Nanobody mutations against a DUF1569 domain-containing protein

The target is a DUF1569 domain-containing protein from Bacteroidota.

Target sequence: MKHSIFEPNVKPLLFDRVDRLTADTKGKWGKLTATQMIRHLSEANRLAFAEKPLPDRSSFLTRTLFKWMFLSNIKPPGREKGKVQTFPEVDVVQLGLALEELEMEKARYKATVEHMIDAPSLQPTHTLFGKMSRNDWGHLAYAHADYHLTQFGL

Starting nanobody, numbered sequentially along the chain: EVQLVESGGGVVQPGRSLRLSCAASGFTFEDDQDHWVRQAPGKGLEWIGNIDYDGDTNYNPSLKSLVTISRDDSTNTLYLQMNSLRAEDTAIYYCARFTIYYVFDLPVPLKESWGKGTLVTVSS

All structures here are predicted, and every change in binding is calculated from them rather than measured.

What does Phe104Leu, in the nanobody's CDR3, do to the starting design?

Result: The mutation is predicted to be neutral, so the starting design remains the running best. An aromatic ring becomes a smaller, branched hydrophobic group, but neither version can be placed reliably on the target.

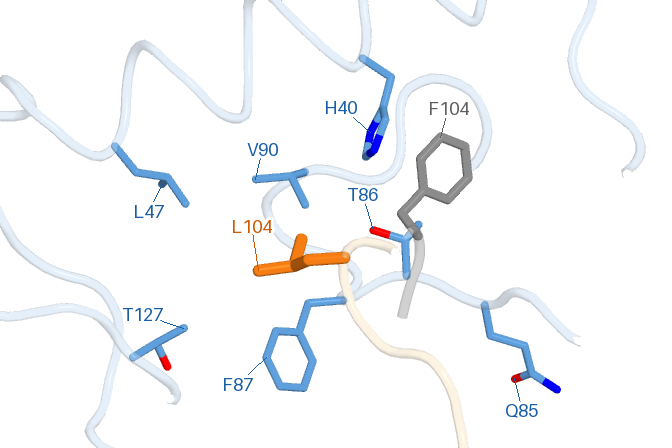
Phe104Leu, with the old side chain in gray, the new one in orange, and target residues including His40, Phe87 and Val90 in blue. Throughout, dashed lines are the polar contacts of just the one model drawn; the description keeps to bonds found in a majority of the models.

How does a larger ring at the same position, Phe104Trp, compare?

Result: The calculation finds essentially no change, and Phe104 stays. The binding geometry is still uncertain, and the size of this hydrophobic side chain seems to matter little in the starting design.

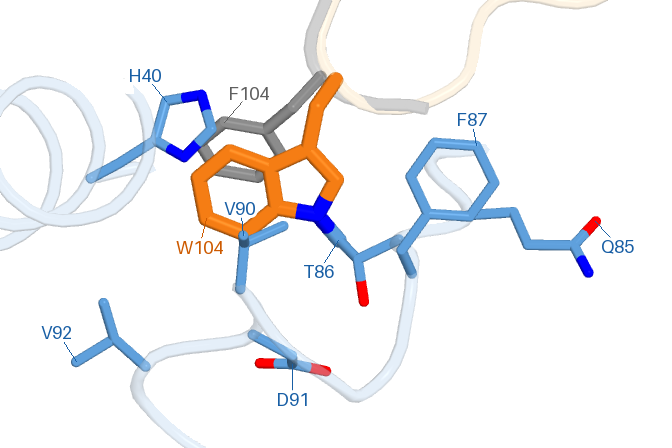
Phe104Trp with target residues including His40, Thr86 and Val90.

What is the effect of Asp54Ile in CDR2?

Result: This candidate is a predicted loss and is dropped. Isoleucine puts a greasy group in place of a charge, which could be costly if the site faces water, but there are no dependable contacts to support that reading.

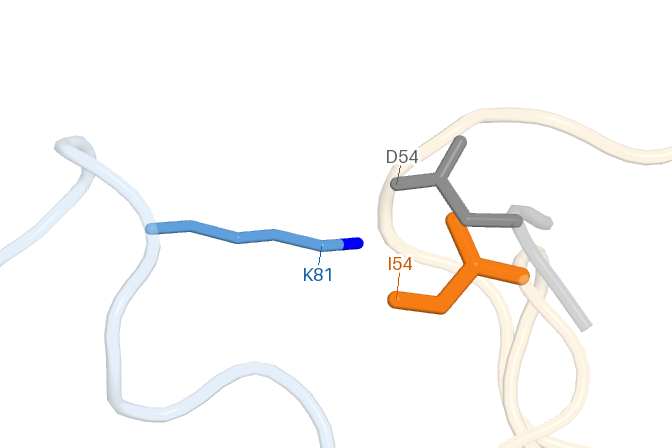
Asp54Ile with the target's Lys81.

What happens when Phe104Arg brings a positive charge into CDR3?

Result: The calculation disfavors it. Since leucine and tryptophan are tolerated, charge is a likelier cause than bulk, although the complex remains too uncertain to show a specific conflict.

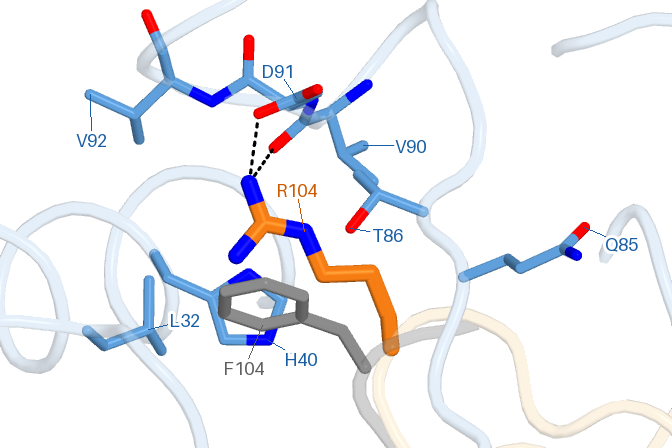
Phe104Arg with target residues including Leu32, His40 and Asp91.

How does Gln33Leu in CDR1 fare?

Result: It is predicted to be deleterious, and Gln33 is kept. Leucine is similar in size to glutamine but lacks its hydrogen-bonding amide. With the nanobody's placement unresolved, the loss cannot be tied to a particular contact.

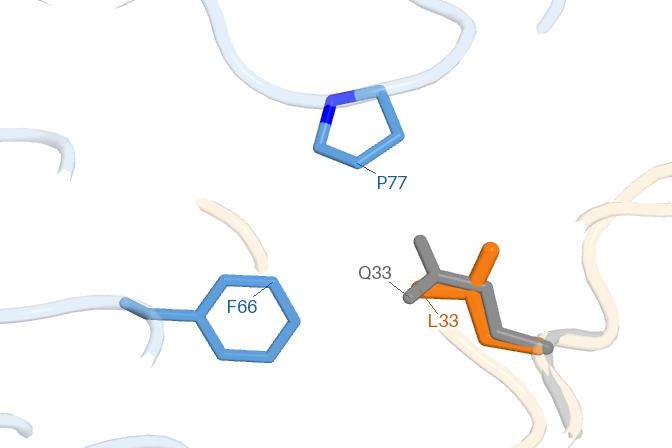
Gln33Leu with target residues Phe66 and Pro77, the old binder overlaid on the new pose.

What about His35Gln, also in CDR1?

Result: The outcome is a predicted loss, so His35 stays. Glutamine preserves polarity while giving up the imidazole ring, but no trustworthy contacts are available to explain the difference.

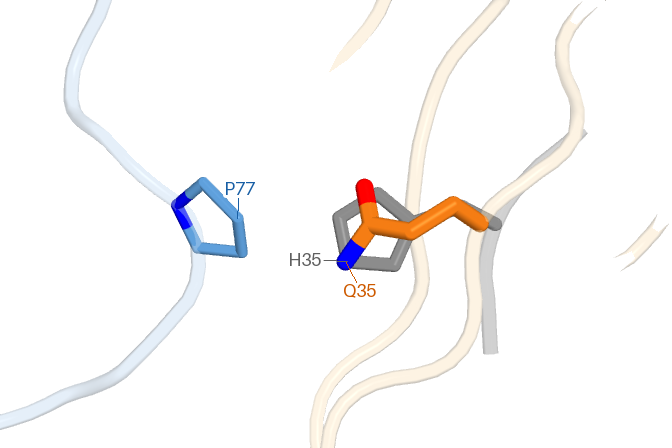
His35Gln with the target's Pro77.

How does the starting design respond to Asp31Thr in CDR1?

Result: This candidate is disfavored and set aside. Threonine removes a negative charge and adds a branch close to the backbone. Either could matter, and the uncertain geometry does not distinguish them.

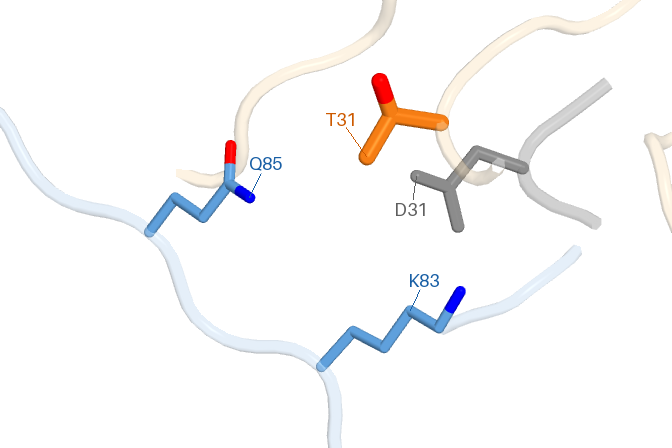
Asp31Thr with target residues Lys83 and Gln85.

What follows from Asp105Gly in CDR3?

Result: The mutation is predicted to be beneficial, and this candidate becomes the running best. The nanobody now has a well-defined placement, with Gly105 just brushing the target's His40, Phe70, Tyr147 and His148. Because glycine makes so little contact, the gain probably comes from removing a carboxylate that fits poorly among these rings, or from letting the loop bend more freely.

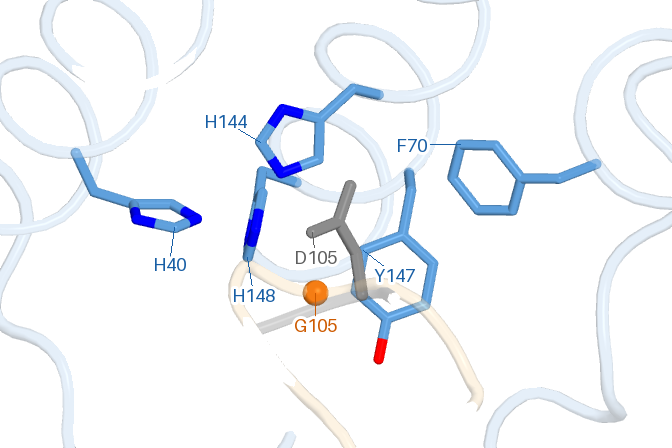
Asp105Gly with target residues His40, Phe70, His144, Tyr147 and His148.

With Gly105 carried forward, what does Tyr101Trp in CDR3 do?

Result: The calculation disfavors it, and Tyr101 is retained. The tyrosine rests against the target's Lys83 and Gln85, whereas tryptophan keeps only Gln85. The bulkier, less polar ring may suit this polar patch less well, and a new contact between the nanobody's Trp114 and the target's Leu61 apparently does not compensate.

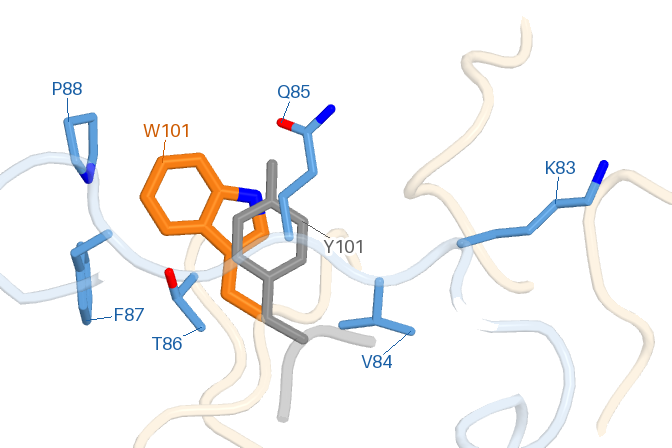
Tyr101Trp with target residues including Lys83, Val84 and Gln85.

How does Phe104Gly, next to Gly105, compare with the running best?

Result: It gives a predicted gain, and the running best now carries both glycines. Phe104 lies against the target's His40 and Val90 while its backbone hydrogen-bonds to His144. Gly104 gives up that packing, keeps the His144 bond, and adds backbone hydrogen bonds to the target's His40 and to the main chain of Gln85.

The neighboring contacts shift too. The nanobody's Ile100 and Tyr102 form main-chain hydrogen bonds with the target's Arg79, and Tyr102 also bonds to the backbone of target Pro76. Tyr102 loses its main-chain bond to target Gln85, and the nanobody's Asp31 loses a salt bridge to target Lys83. Glycine plausibly permits a backbone fit that larger residues hinder, though leucine, tryptophan and arginine are tested only alongside Asp105.

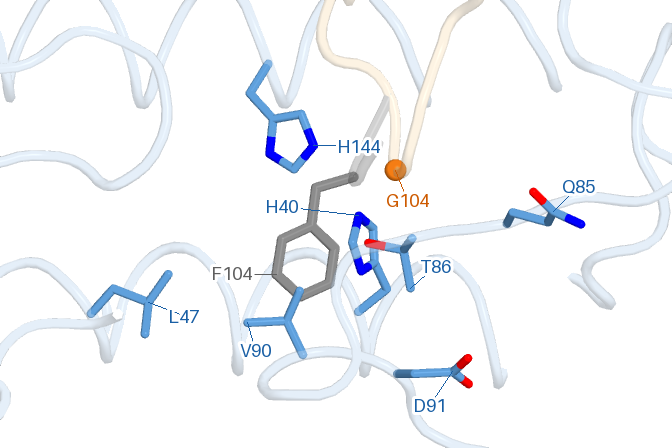
Phe104Gly with target residues including His40, Gln85, Val90 and His144.

What is the effect of Ile100Gln in the same loop?

Result: The predicted loss is large, and Ile100 stays. Isoleucine nestles against the target's Phe66, Pro76 and Gly78 while pairing its backbone with that of Arg79. With glutamine, the nanobody no longer has a reliable placement. A polar amide is probably a poor match for this largely nonpolar patch, where isoleucine may anchor the loop.

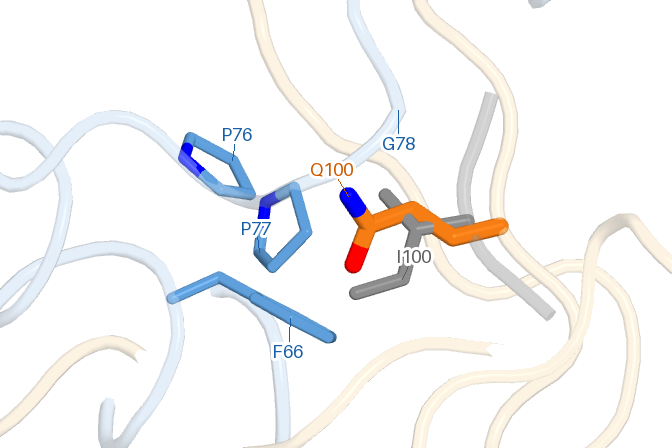
Ile100Gln with target residues Phe66, Pro76, Pro77 and Gly78.

How does Asp31Gln in CDR1 fare?

Result: It is predicted to be deleterious and is not kept. In the running best, Asp31 lies against the target's Arg79 and forms a salt bridge with it, while Gln31 has no consistent partner. The nanobody also loses the main-chain bonds from Ile100 and Tyr102 to target Arg79, and from Gly104 to target His40.

In exchange, its Asp54 forms a salt bridge with target Lys81, and its Tyr102 leans on target Arg79 and bonds to the backbone of target Gln85. Since threonine and glutamine are both disfavored at position 31, the negative charge is likely to matter.

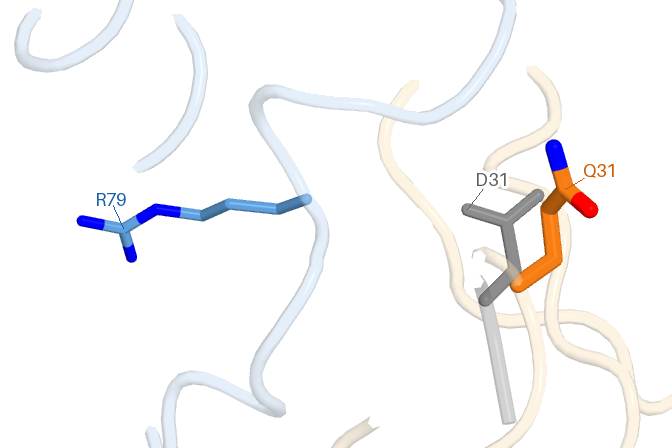
Asp31Gln with the target's Arg79.

What happens with Asn58Asp in CDR2?

Result: The calculation strongly favors it, and Asp58 joins the two glycines in the running best. Asn58 only grazes the target's Ile74, whereas Asp58 sits against Pro76 and Pro77. The nanobody's Thr99 now contacts target Arg79, its Pro107 replaces Leu106 against target Phe129, and its Tyr102 loses the main-chain bond to Arg79. Asp58 forms no salt bridge, so the gain may reflect a reseating of the nanobody. The contacts do not fully explain its size.

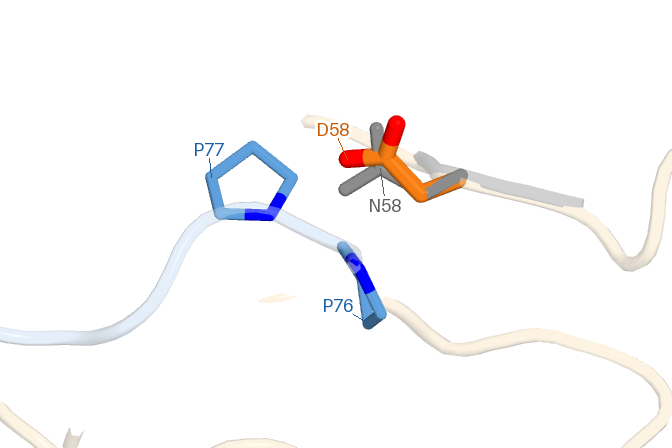
Asn58Asp with target residues Pro76 and Pro77, the old binder overlaid on the new pose.

What does Asp54Ser, nearby in CDR2, do?

Result: It is predicted to be neutral, leaving the running best unchanged. Asp54 has only a glancing contact with the target's Arg79, and serine has no persistent contact, so little is at stake. Taken with the isoleucine result, this suggests that being small and polar matters more here than being charged.

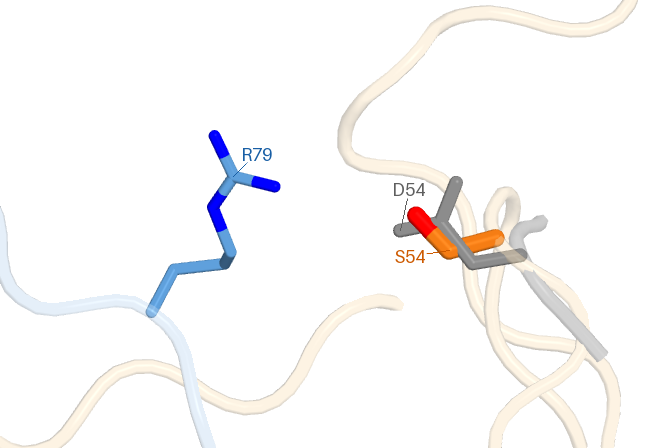
Asp54Ser with the target's Arg79.

How does the running best respond to Gly105Asn in CDR3?

Result: The mutation is predicted to be strongly deleterious and is dropped. Gly105 skims the target's Phe70, His144, Tyr147 and His148. Asparagine presses more closely on Phe70 and Tyr147, and the nanobody's Leu106 gains contacts with target Phe87 and Phe129. However, its Asp58 comes away from target Pro76, its Tyr102 leaves target Tyr147, and its Gly104 loses the hydrogen bond to target His40. Both aspartate and uncharged asparagine trail glycine, which points to limited room or a need for backbone flexibility more than to charge alone.

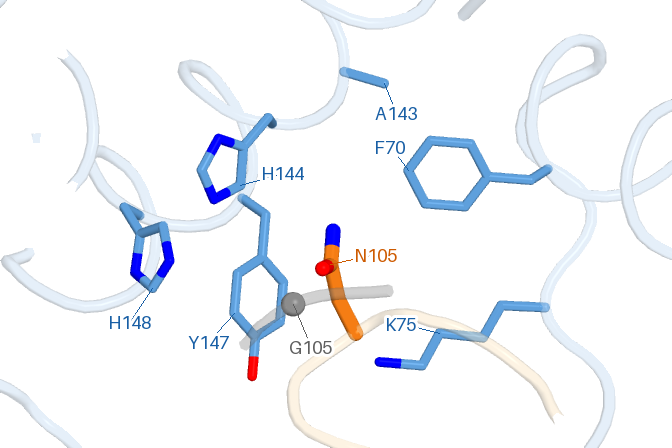
Gly105Asn with target residues including Phe70, His144, Tyr147 and His148.

The best design overall carries Asn58Asp, Phe104Gly and Asp105Gly. It shows a large predicted gain over the start and has a confidently modelled interface.

Final sequence: EVQLVESGGGVVQPGRSLRLSCAASGFTFEDDQDHWVRQAPGKGLEWIGNIDYDGDTDYNPSLKSLVTISRDDSTNTLYLQMNSLRAEDTAIYYCARFTIYYVGGLPVPLKESWGKGTLVTVSS

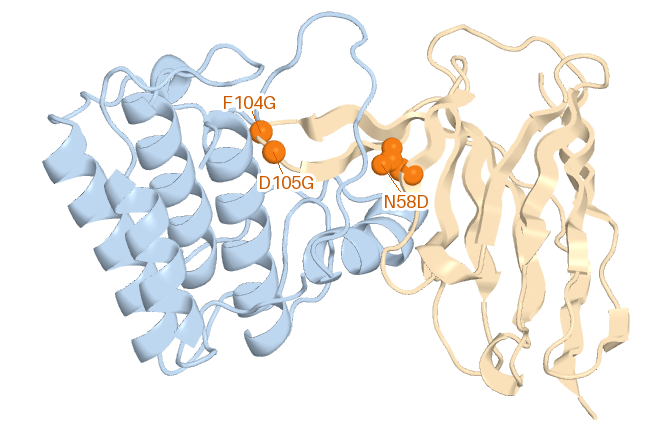
The whole final complex, with the target in pale blue, the nanobody in pale orange, and side chains that differ from the start as orange spheres.

Against this target, the predictions favor a CDR3 with glycine at 104 and 105, where the backbone of 104 can hydrogen-bond to the target's His40, His144 and His148. They also favor hydrophobic Ile100 against target Phe66, Asp58 beside target Pro76 and Pro77, and Asp31 and Tyr101 against target Arg79. Gln33, whose side chain bonds to the backbone of target Pro77, is preferred to leucine, and His35 to glutamine.

Untested positions carry much of the remaining modelled interface. The nanobody's Asp52 forms a salt bridge with target Arg79, and its Tyr102 lies on target Lys75, Gly78 and Tyr147. Its nonpolar CDR3 residues Phe98 and Leu106 through Pro109, together with framework residues Val37, Leu45, Trp47 and Trp114, cover a hydrophobic target surface that includes Leu61, Leu65, Phe66, Phe70, Leu128 and Phe129.

The predictions argue against a polar amide at 100, a larger ring at 101, arginine at 104, isoleucine at 54 and loss of the charge at 31. They also disfavor aspartate or asparagine at 105, where extra local packing can come at the expense of contacts elsewhere.